# Mutating a nanobody against a GIY-YIG domain-containing protein

The target is a GIY-YIG domain-containing protein from Pseudomonadota.

Target sequence: MAFWTYMLKCADGHFYVGHSDNLEARVAAHQSGTIGGYTHCRRPVVLVWSEYFSKREEAIAAERQIKGWSRAKKRALIDGDWGLISRLARSRS

Starting nanobody, numbered sequentially along the chain: QVQLQESGGGLVQAGGSLRLSCAASGSISSIDIMGWYRQAPGKQREFVAISFVGLLKYAGSVKGRFTISRDNAKNTVYLQMNSLEPEDTAVYYCNVLNGDDSYWGQGTQVTVSA

Structure prediction before any mutation:
Amino acid sequence: MAFWTYMLKCADGHFYVGHSDNLEARVAAHQSGTIGGYTHCRRPVVLVWSEYFSKREEAIAAERQIKGWSRAKKRALIDGDWGLISRLARSRS
Amino acid sequence: QVQLQESGGGLVQAGGSLRLSCAASGSISSIDIMGWYRQAPGKQREFVAISFVGLLKYAGSVKGRFTISRDNAKNTVYLQMNSLEPEDTAVYYCNVLNGDDSYWGQGTQVTVSA
């Protein structure tokens, strides 16, 4: 069964991260306002990144980690720039 | 503090294989991304492969020839390099993100002779 981690850009410019076993239906629900909470009052929302996982726990783990990323790392993720993600987390020592 | 130890580099003939290892030790709380980069003489360091959760990503030049894997119990990432070409000659660096901190290994030389 397929699972997805995804990121939406909200109208206020902030990012929302979630997971689902049906990406298209979940994004449509956010856009239509049938999901309450964070995205409802921040519509319109746009899907800006998603990734497939074969296991639910992987999609959940990815969601948890990406939620904690800085705005700059989330932007680099949208661009697919894994090298930049690594450099943005570089130690200052 | 996280310490990285690469191994497995060396000299190999074109068409050959090598397996690189990178073990992370020290103050490890959570590892988001483990990956491999390489730098050939006179070139900038370039992305080779990463492992993020179950997501594996590769540079186009190594797709189908290189395979990244990781053993989370040992905090170790591997790079299996098959069908090596002289153009793969470089110092290979391990990179680990542990929370917001990024760590790099000392590098291991891979030389592919014609």

The structures and binding effects described here may be plausible, but all are predicted, not measured.

## Leucine 97 to isoleucine

After leucine 97 in the binder's CDR3 loop is changed to isoleucine, predicted affinity for the target is about the same. Leucine only grazes the target's Ile85, Ser86 and Ala89. Isoleucine, equal in size but branched nearer the backbone, rests against Ser86 and Ala89, while the binder's Ile33 loses contact with target Trp82. The gain and loss may cancel, and the starting design remains the running best.

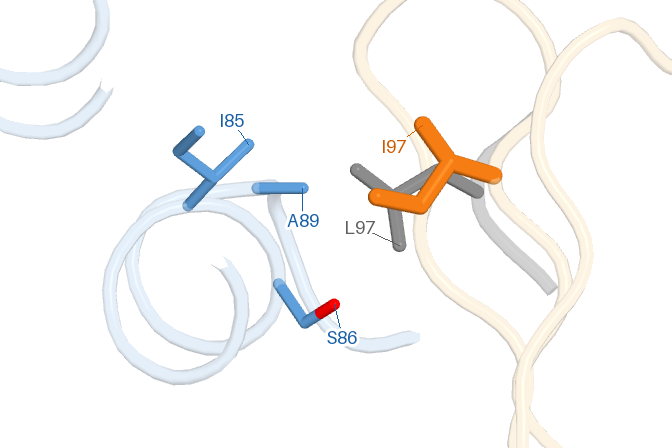
Leucine 97 to isoleucine near Ile85, Ser86 and Ala89, with the old side chain gray, the new one orange and target residues blue. These views use one predicted model apiece and draw its polar contacts as dashes; only those that persist from model to model count as bonds in the text.

## Phenylalanine 52 to tyrosine

Changing phenylalanine 52 in CDR2 to tyrosine has a strongly detrimental predicted effect on affinity. Phenylalanine lies against a largely nonpolar patch formed by the target's Ala62, Gln65, Ile66, Trp69 and Trp82. Tyrosine adds a hydroxyl, which may be costly to bury there, but the variant cannot be placed reliably enough to read its contacts. Phenylalanine stays.

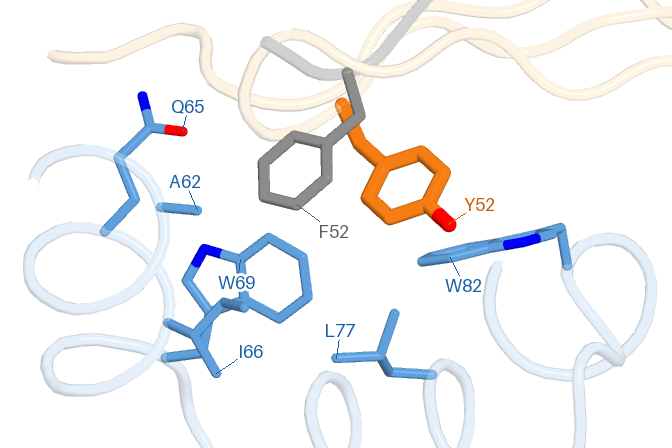
Phenylalanine 52 to tyrosine, with target Ala62, Gln65, Ile66, Trp69, Leu77 and Trp82.

## Aspartate 100 to asparagine

For the aspartate 100 to asparagine variant, in CDR3, predicted affinity rises relative to the running best. Aspartate forms a salt bridge with the target's Lys73. Neutral asparagine hydrogen-bonds to that lysine instead, and its backbone pairs with the backbone of target Arg90. This pairing may outweigh both the lost salt bridge and a lost contact between binder Val53 and target Ala62. Asn100 is carried forward.

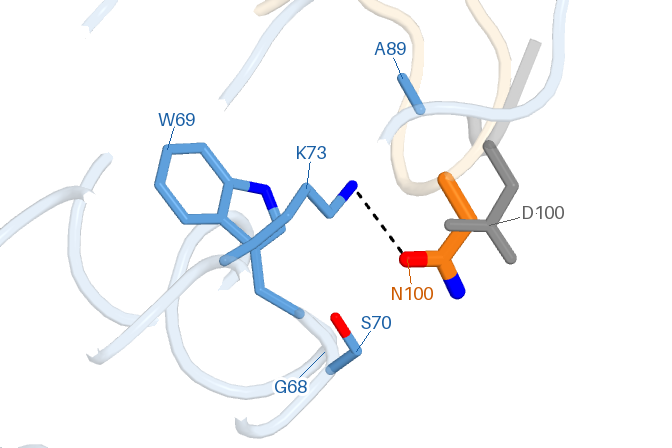
Aspartate 100 to asparagine, with target Gly68, Trp69, Ser70, Lys73 and Ala89.

## Isoleucine 50 to phenylalanine

After isoleucine 50 in CDR2 becomes phenylalanine, predicted affinity is much lower. Isoleucine sits against the target's Trp82, a natural partner for a hydrophobic side chain. A rigid ring may not fit the same space, though no trustworthy model of the complex emerges to confirm this. Isoleucine is kept.

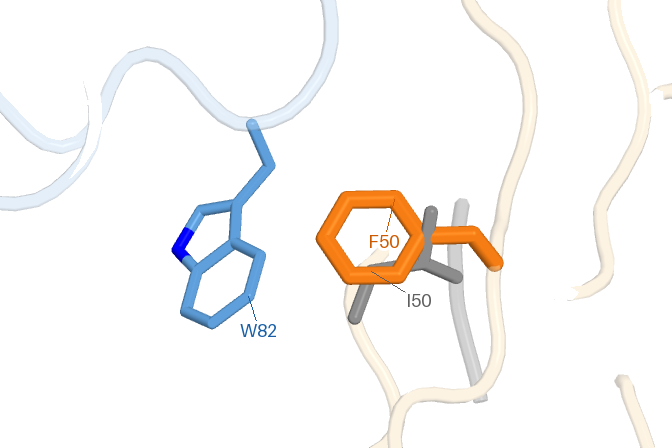
Isoleucine 50 to phenylalanine beside target Trp82.

## Phenylalanine 52 to tyrosine, with Asn100

With Asn100 in place, the predicted effect of phenylalanine 52 to tyrosine is strongly detrimental. This time the contacts can be read: tyrosine still meets the target's Ala62 and Gln65 and adds a hydrogen bond to Gln65, but leaves Ile66. The binder's Asn95 gains a hydrogen bond to target Ser86, while its Gly99 and Trp104 lose their holds on Gln65 and Ser86, respectively. New polar contacts apparently fail to repay these losses, and the mutation is dropped.

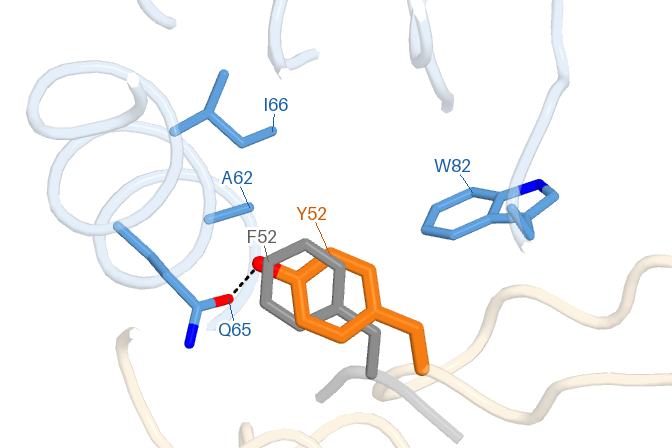
Phenylalanine 52 to tyrosine, with target Ala62, Gln65, Ile66 and Trp82.

## Lysine 57 to histidine

With lysine 57 in CDR2 changed to histidine, predicted affinity falls. Lysine forms a salt bridge with the target's Glu51 and also leans on Trp82. Histidine, shorter and mostly uncharged at neutral pH, keeps only the tryptophan contact. The missing charge pair is a likely cause, and lysine stays.

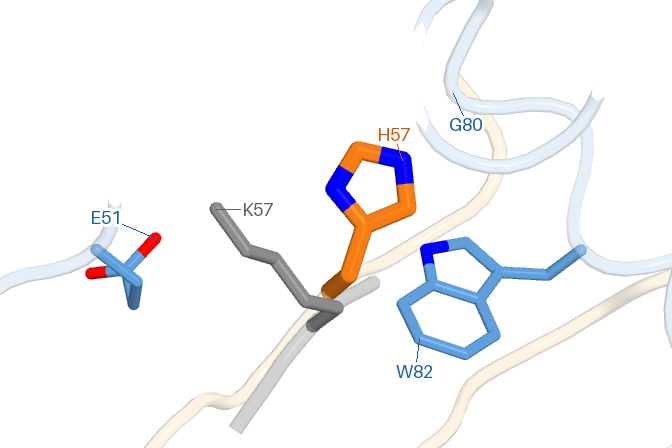
Lysine 57 to histidine, with target Glu51, Gly80 and Trp82.

## Phenylalanine 52 to tryptophan

After the binder's phenylalanine 52 becomes tryptophan, predicted affinity is higher. Tryptophan keeps the contacts with target Ala62, Gln65 and Ile66, extends to Trp82 and hydrogen-bonds to Gln65, although binder Gly99 loses its backbone bond to that glutamine. Tyrosine also bonded to Gln65, so the advantage probably lies in the larger ring covering more nonpolar surface. Trp52 joins Asn100 in the running best.

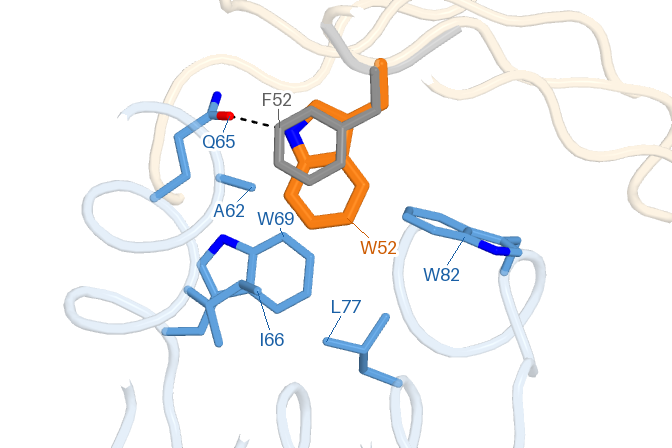
Phenylalanine 52 to tryptophan, with target Ala62, Gln65, Ile66, Trp69, Leu77 and Trp82.

## Asparagine 100 to glutamate

Little or no effect on affinity is expected from changing the binder's asparagine 100 to glutamate. The hydrogen bond to target Lys73 disappears without a salt bridge replacing it, but the backbone pairing with Arg90 survives. Since restoring a negative charge does no evident harm, that pairing may matter more here than charge does. Asparagine is retained.

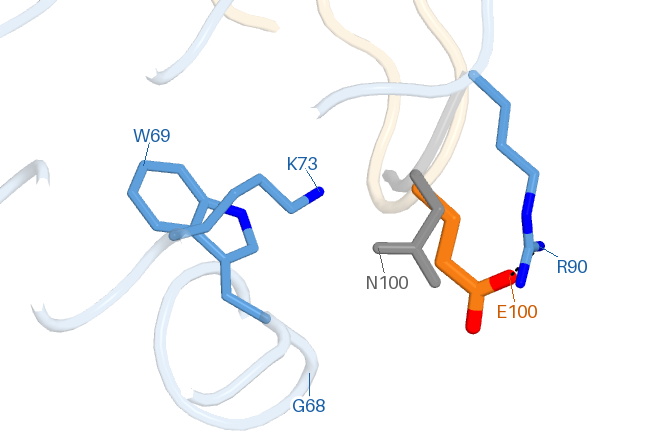
Asparagine 100 to glutamate, with target Gly68, Trp69, Lys73 and Arg90.

## Valine 53 to tyrosine

For the valine 53 to tyrosine variant, in CDR2, predicted affinity rises. Valine touches the target's Phe53 and Glu58, and the broader tyrosine also reaches Ala61. Elsewhere, binder Asp32, Gln44 and Trp52 pick up contacts with target Gln65, Arg87 and Phe53, respectively, while binder Ile31 loses a backbone hydrogen bond to Gln65. An aromatic ring seems to fill this site more fully, and Tyr53 is carried forward.

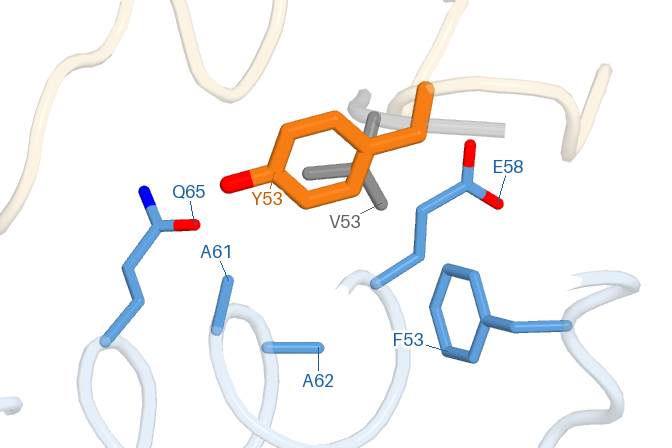
Valine 53 to tyrosine, with target Phe53, Glu58, Ala61, Ala62 and Gln65.

## Tyrosine 53 to tryptophan

After the binder's tyrosine 53 becomes tryptophan, predicted affinity is essentially unchanged. Both rings lie against the target's Phe53, Glu58 and Ala61. The site appears to accept either large aromatic side chain, with no new partner for the extra bulk. Tyrosine remains in the running best.

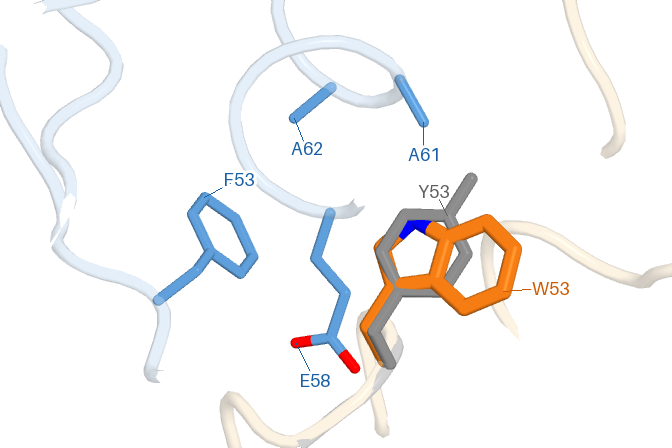
Tyrosine 53 to tryptophan, with target Phe53, Glu58, Ala61 and Ala62.

## Isoleucine 50 to arginine

Changing the binder's isoleucine 50 to arginine is predicted to be strongly detrimental to affinity. Arginine still touches target Trp82, but brings a long, charged side chain that finds no salt bridge. Binder Ile31 and Lys57 gain contacts, while those that Asp32, Gln44 and Trp52 acquired alongside Tyr53 vanish. This shuffle suggests that making room for arginine shifts the binder, and the mutation is discarded.

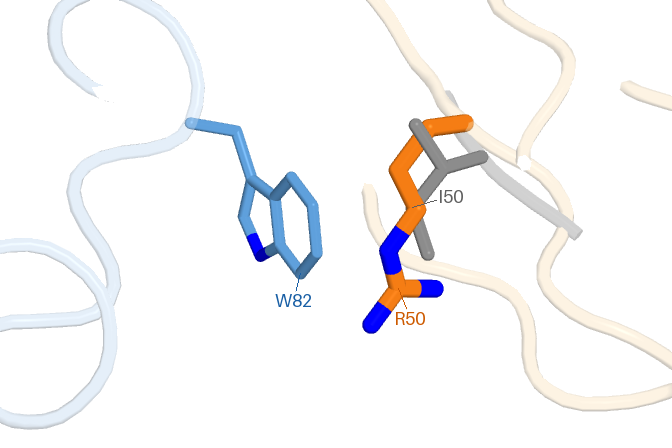
Isoleucine 50 to arginine beside target Trp82.

## Leucine 97 to valine

For the leucine 97 to valine variant, predicted affinity falls. In the current running best, leucine rests against the target's Trp69 and its backbone hydrogen-bonds to Gln65. The shorter valine loses both and touches Ser86 instead. Binder Tyr37 and Trp52 also trade partners, and Gln44 leaves target Arg87. Valine may be too small to hold this part of CDR3 in place, so leucine stays.

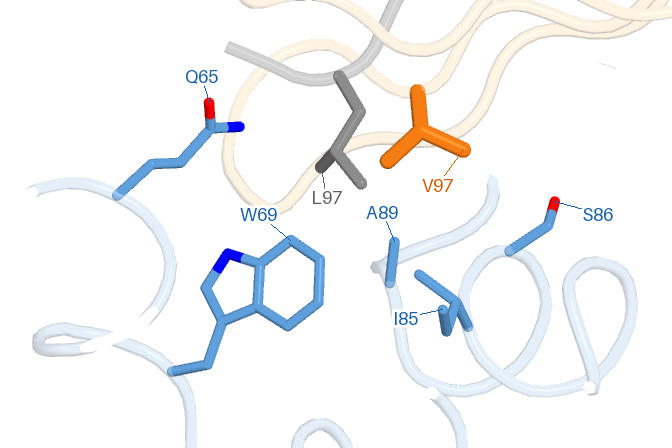
Leucine 97 to valine, with target Gln65, Trp69, Ile85, Ser86 and Ala89.

## Isoleucine 50 to phenylalanine, with Trp52 and Tyr53

After isoleucine 50 becomes phenylalanine in this later background, predicted affinity is far lower. The ring does meet target Trp82, but binder Ile33, Gln44 and Trp52 lose contact with target Trp69, Arg87 and Leu77, respectively. Extra bulk here plausibly pushes other residues off the target, which would explain why being hydrophobic is not enough. The running best is unchanged.

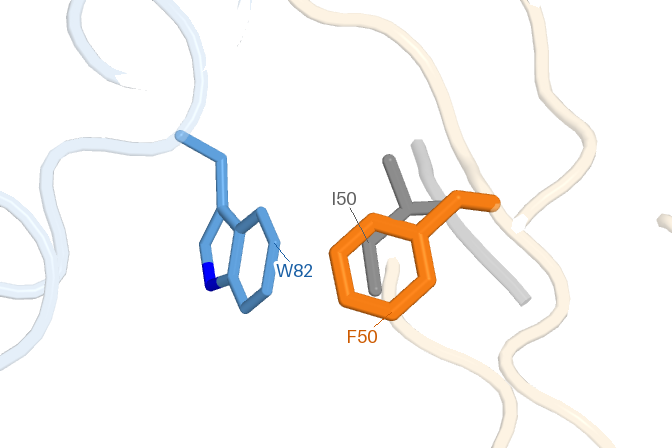
Isoleucine 50 to phenylalanine next to target Trp82.

## Tryptophan 52 to tyrosine

The predicted effect of changing the binder's tryptophan 52 to tyrosine is detrimental. Tryptophan now spans the target's Trp49, Phe53, Ala62, Ile66, Leu77 and Trp82 and hydrogen-bonds to Gln65. Tyrosine keeps only Phe53 and Trp82. Binder Ile33 gains a contact with Gln65, but Asp32 and Leu97 lose theirs, and Ser102 leaves target Ala89. The smaller ring with its polar tip seems unable to fill this hydrophobic site, so tryptophan is kept.

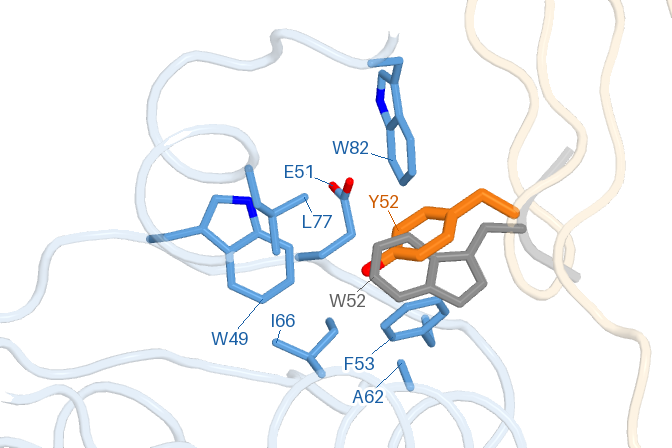
Tryptophan 52 to tyrosine, with target Trp49, Glu51, Phe53, Ala62, Ile66, Leu77 and Trp82.

## Isoleucine 50 to serine

For the isoleucine 50 to serine variant, predicted affinity falls sharply. Small, polar serine scarcely reaches target Trp82. Among other shifts, binder Trp52 loses target Trp49, and Asp32 and Gln44 lose their contacts; a new hydrogen bond from binder Asn95 to target Ser86 does not rescue the variant. With larger side chains also disfavored, position 50 seems to need a close nonpolar fit. Isoleucine stays.

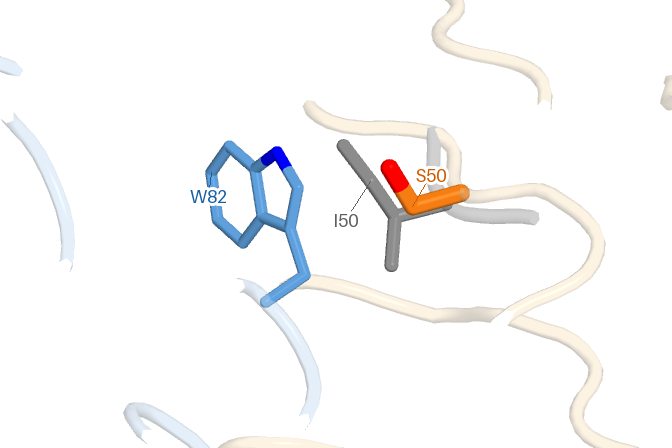
Isoleucine 50 to serine beside target Trp82.

## Glycine 99 to valine

After glycine 99 in CDR3 becomes valine, predicted affinity is lower. Glycine's backbone hydrogen-bonds to the target's Gln65 and Trp69. Valine exchanges those bonds for nonpolar contact with Gln65 and Gly68, and the neighboring binder Asn100 loses its bond to target Lys73. Glycine, with no side chain, probably permits a close approach or backbone shape that valine cannot manage, and it is retained.

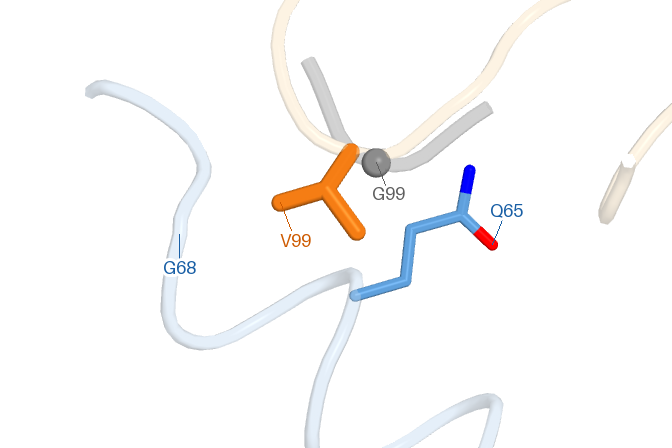
Glycine 99 to valine, with target Gln65 and Gly68.

## Lysine 57 to arginine

Changing the binder's lysine 57 to arginine has a detrimental predicted effect on affinity. The salt bridge to target Glu51 persists, so lost charge cannot be the reason. Binder Trp52, Leu55 and Ser102 instead lose contact with target Leu77, Phe53 and Ala89, respectively. Arginine's bulkier end may make the bridge at the expense of the fit elsewhere. Lysine is kept.

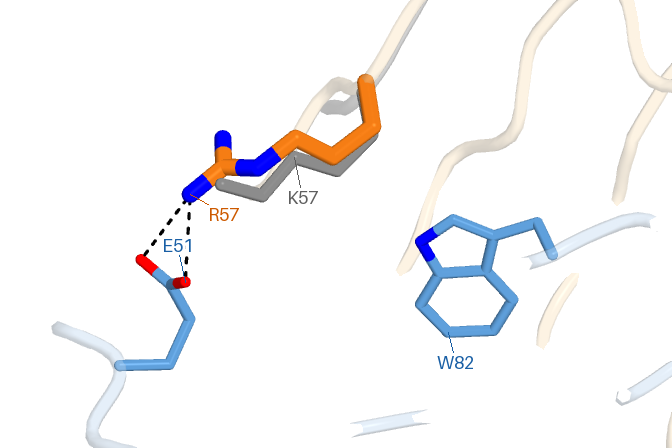
Lysine 57 to arginine, with target Glu51 and Trp82.

## Lysine 57 to asparagine

For the lysine 57 to asparagine variant, predicted affinity falls steeply. Short, neutral asparagine gives up the salt bridge to target Glu51 and only brushes Trp82. Binder Trp52 also loses target Leu77, and binder Gly99 its backbone bond to Gln65. Together, the variants at this position suggest that both lysine's charge and its slender reach matter, and lysine stays.

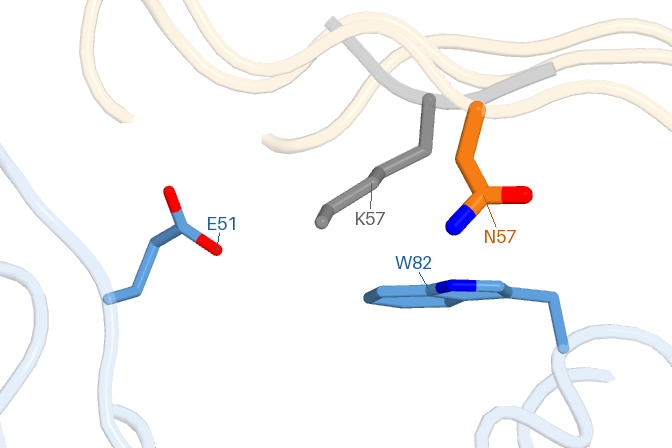
Lysine 57 to asparagine, with target Glu51 and Trp82.

## Leucine 97 to phenylalanine

After the binder's leucine 97 becomes phenylalanine, predicted affinity is lower. The ring keeps the contact with target Trp69 and adds Ile85 and Ala89, but the backbone hydrogen bond to Gln65 goes. Binder Asp32 and Gly99 also let go of Gln65, and Trp52 of Leu77. Since isoleucine was tolerated in the starting design and valine was not in this one, a side chain of about leucine's size seems to suit the position. Leucine is retained.

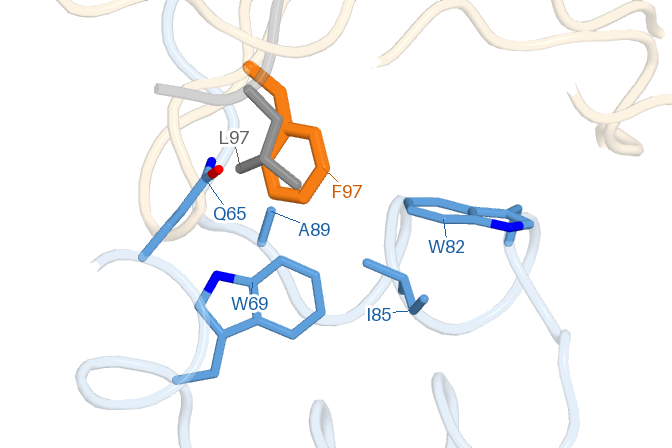
Leucine 97 to phenylalanine, with target Gln65, Trp69, Trp82, Ile85 and Ala89.

## The final design

The best design overall combines aspartate 100 to asparagine, phenylalanine 52 to tryptophan and valine 53 to tyrosine. Its interface is modelled with confidence, and its predicted affinity is far higher than that of the starting design.

Final sequence: QVQLQESGGGLVQAGGSLRLSCAASGSISSIDIMGWYRQAPGKQREFVAISWYGLLKYAGSVKGRFTISRDNAKNTVYLQMNSLEPEDTAVYYCNVLNGNDSYWGQGTQVTVSA

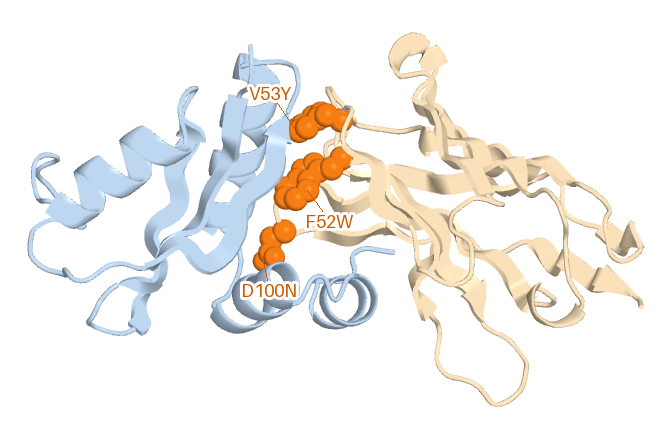
The final complex, with the target pale blue, the binder pale orange and the side chains that differ from the start as orange spheres.

## What this target wants from a binder

The predictions favor a close hydrophobic fit around the target's Trp82, which the binder's Ile33, Phe47, Ile50 and Trp52 all touch. Position 50 does best with isoleucine; larger, charged and small polar replacements all carry heavy predicted costs. Position 52 favors tryptophan, which reaches into the surrounding nonpolar surface, and tyrosine is best avoided there. Position 53 favors a large aromatic, tyrosine or tryptophan, against target Phe53, Glu58 and Ala61. At position 57, lysine pairing with target Glu51 is preferred even to arginine.

In CDR3, the predictions favor preserving backbone hydrogen bonds. That means a medium-sized aliphatic residue such as leucine at 97 and glycine at 99, both bonding to target Gln65, and asparagine or glutamate at 100, whose backbone pairs with target Arg90. The binder's Asp101 also forms salt bridges with target Arg90 and Arg92, though no variant tests their value. Throughout, avoid side chains that gain a local contact while dislodging the rest of the interface.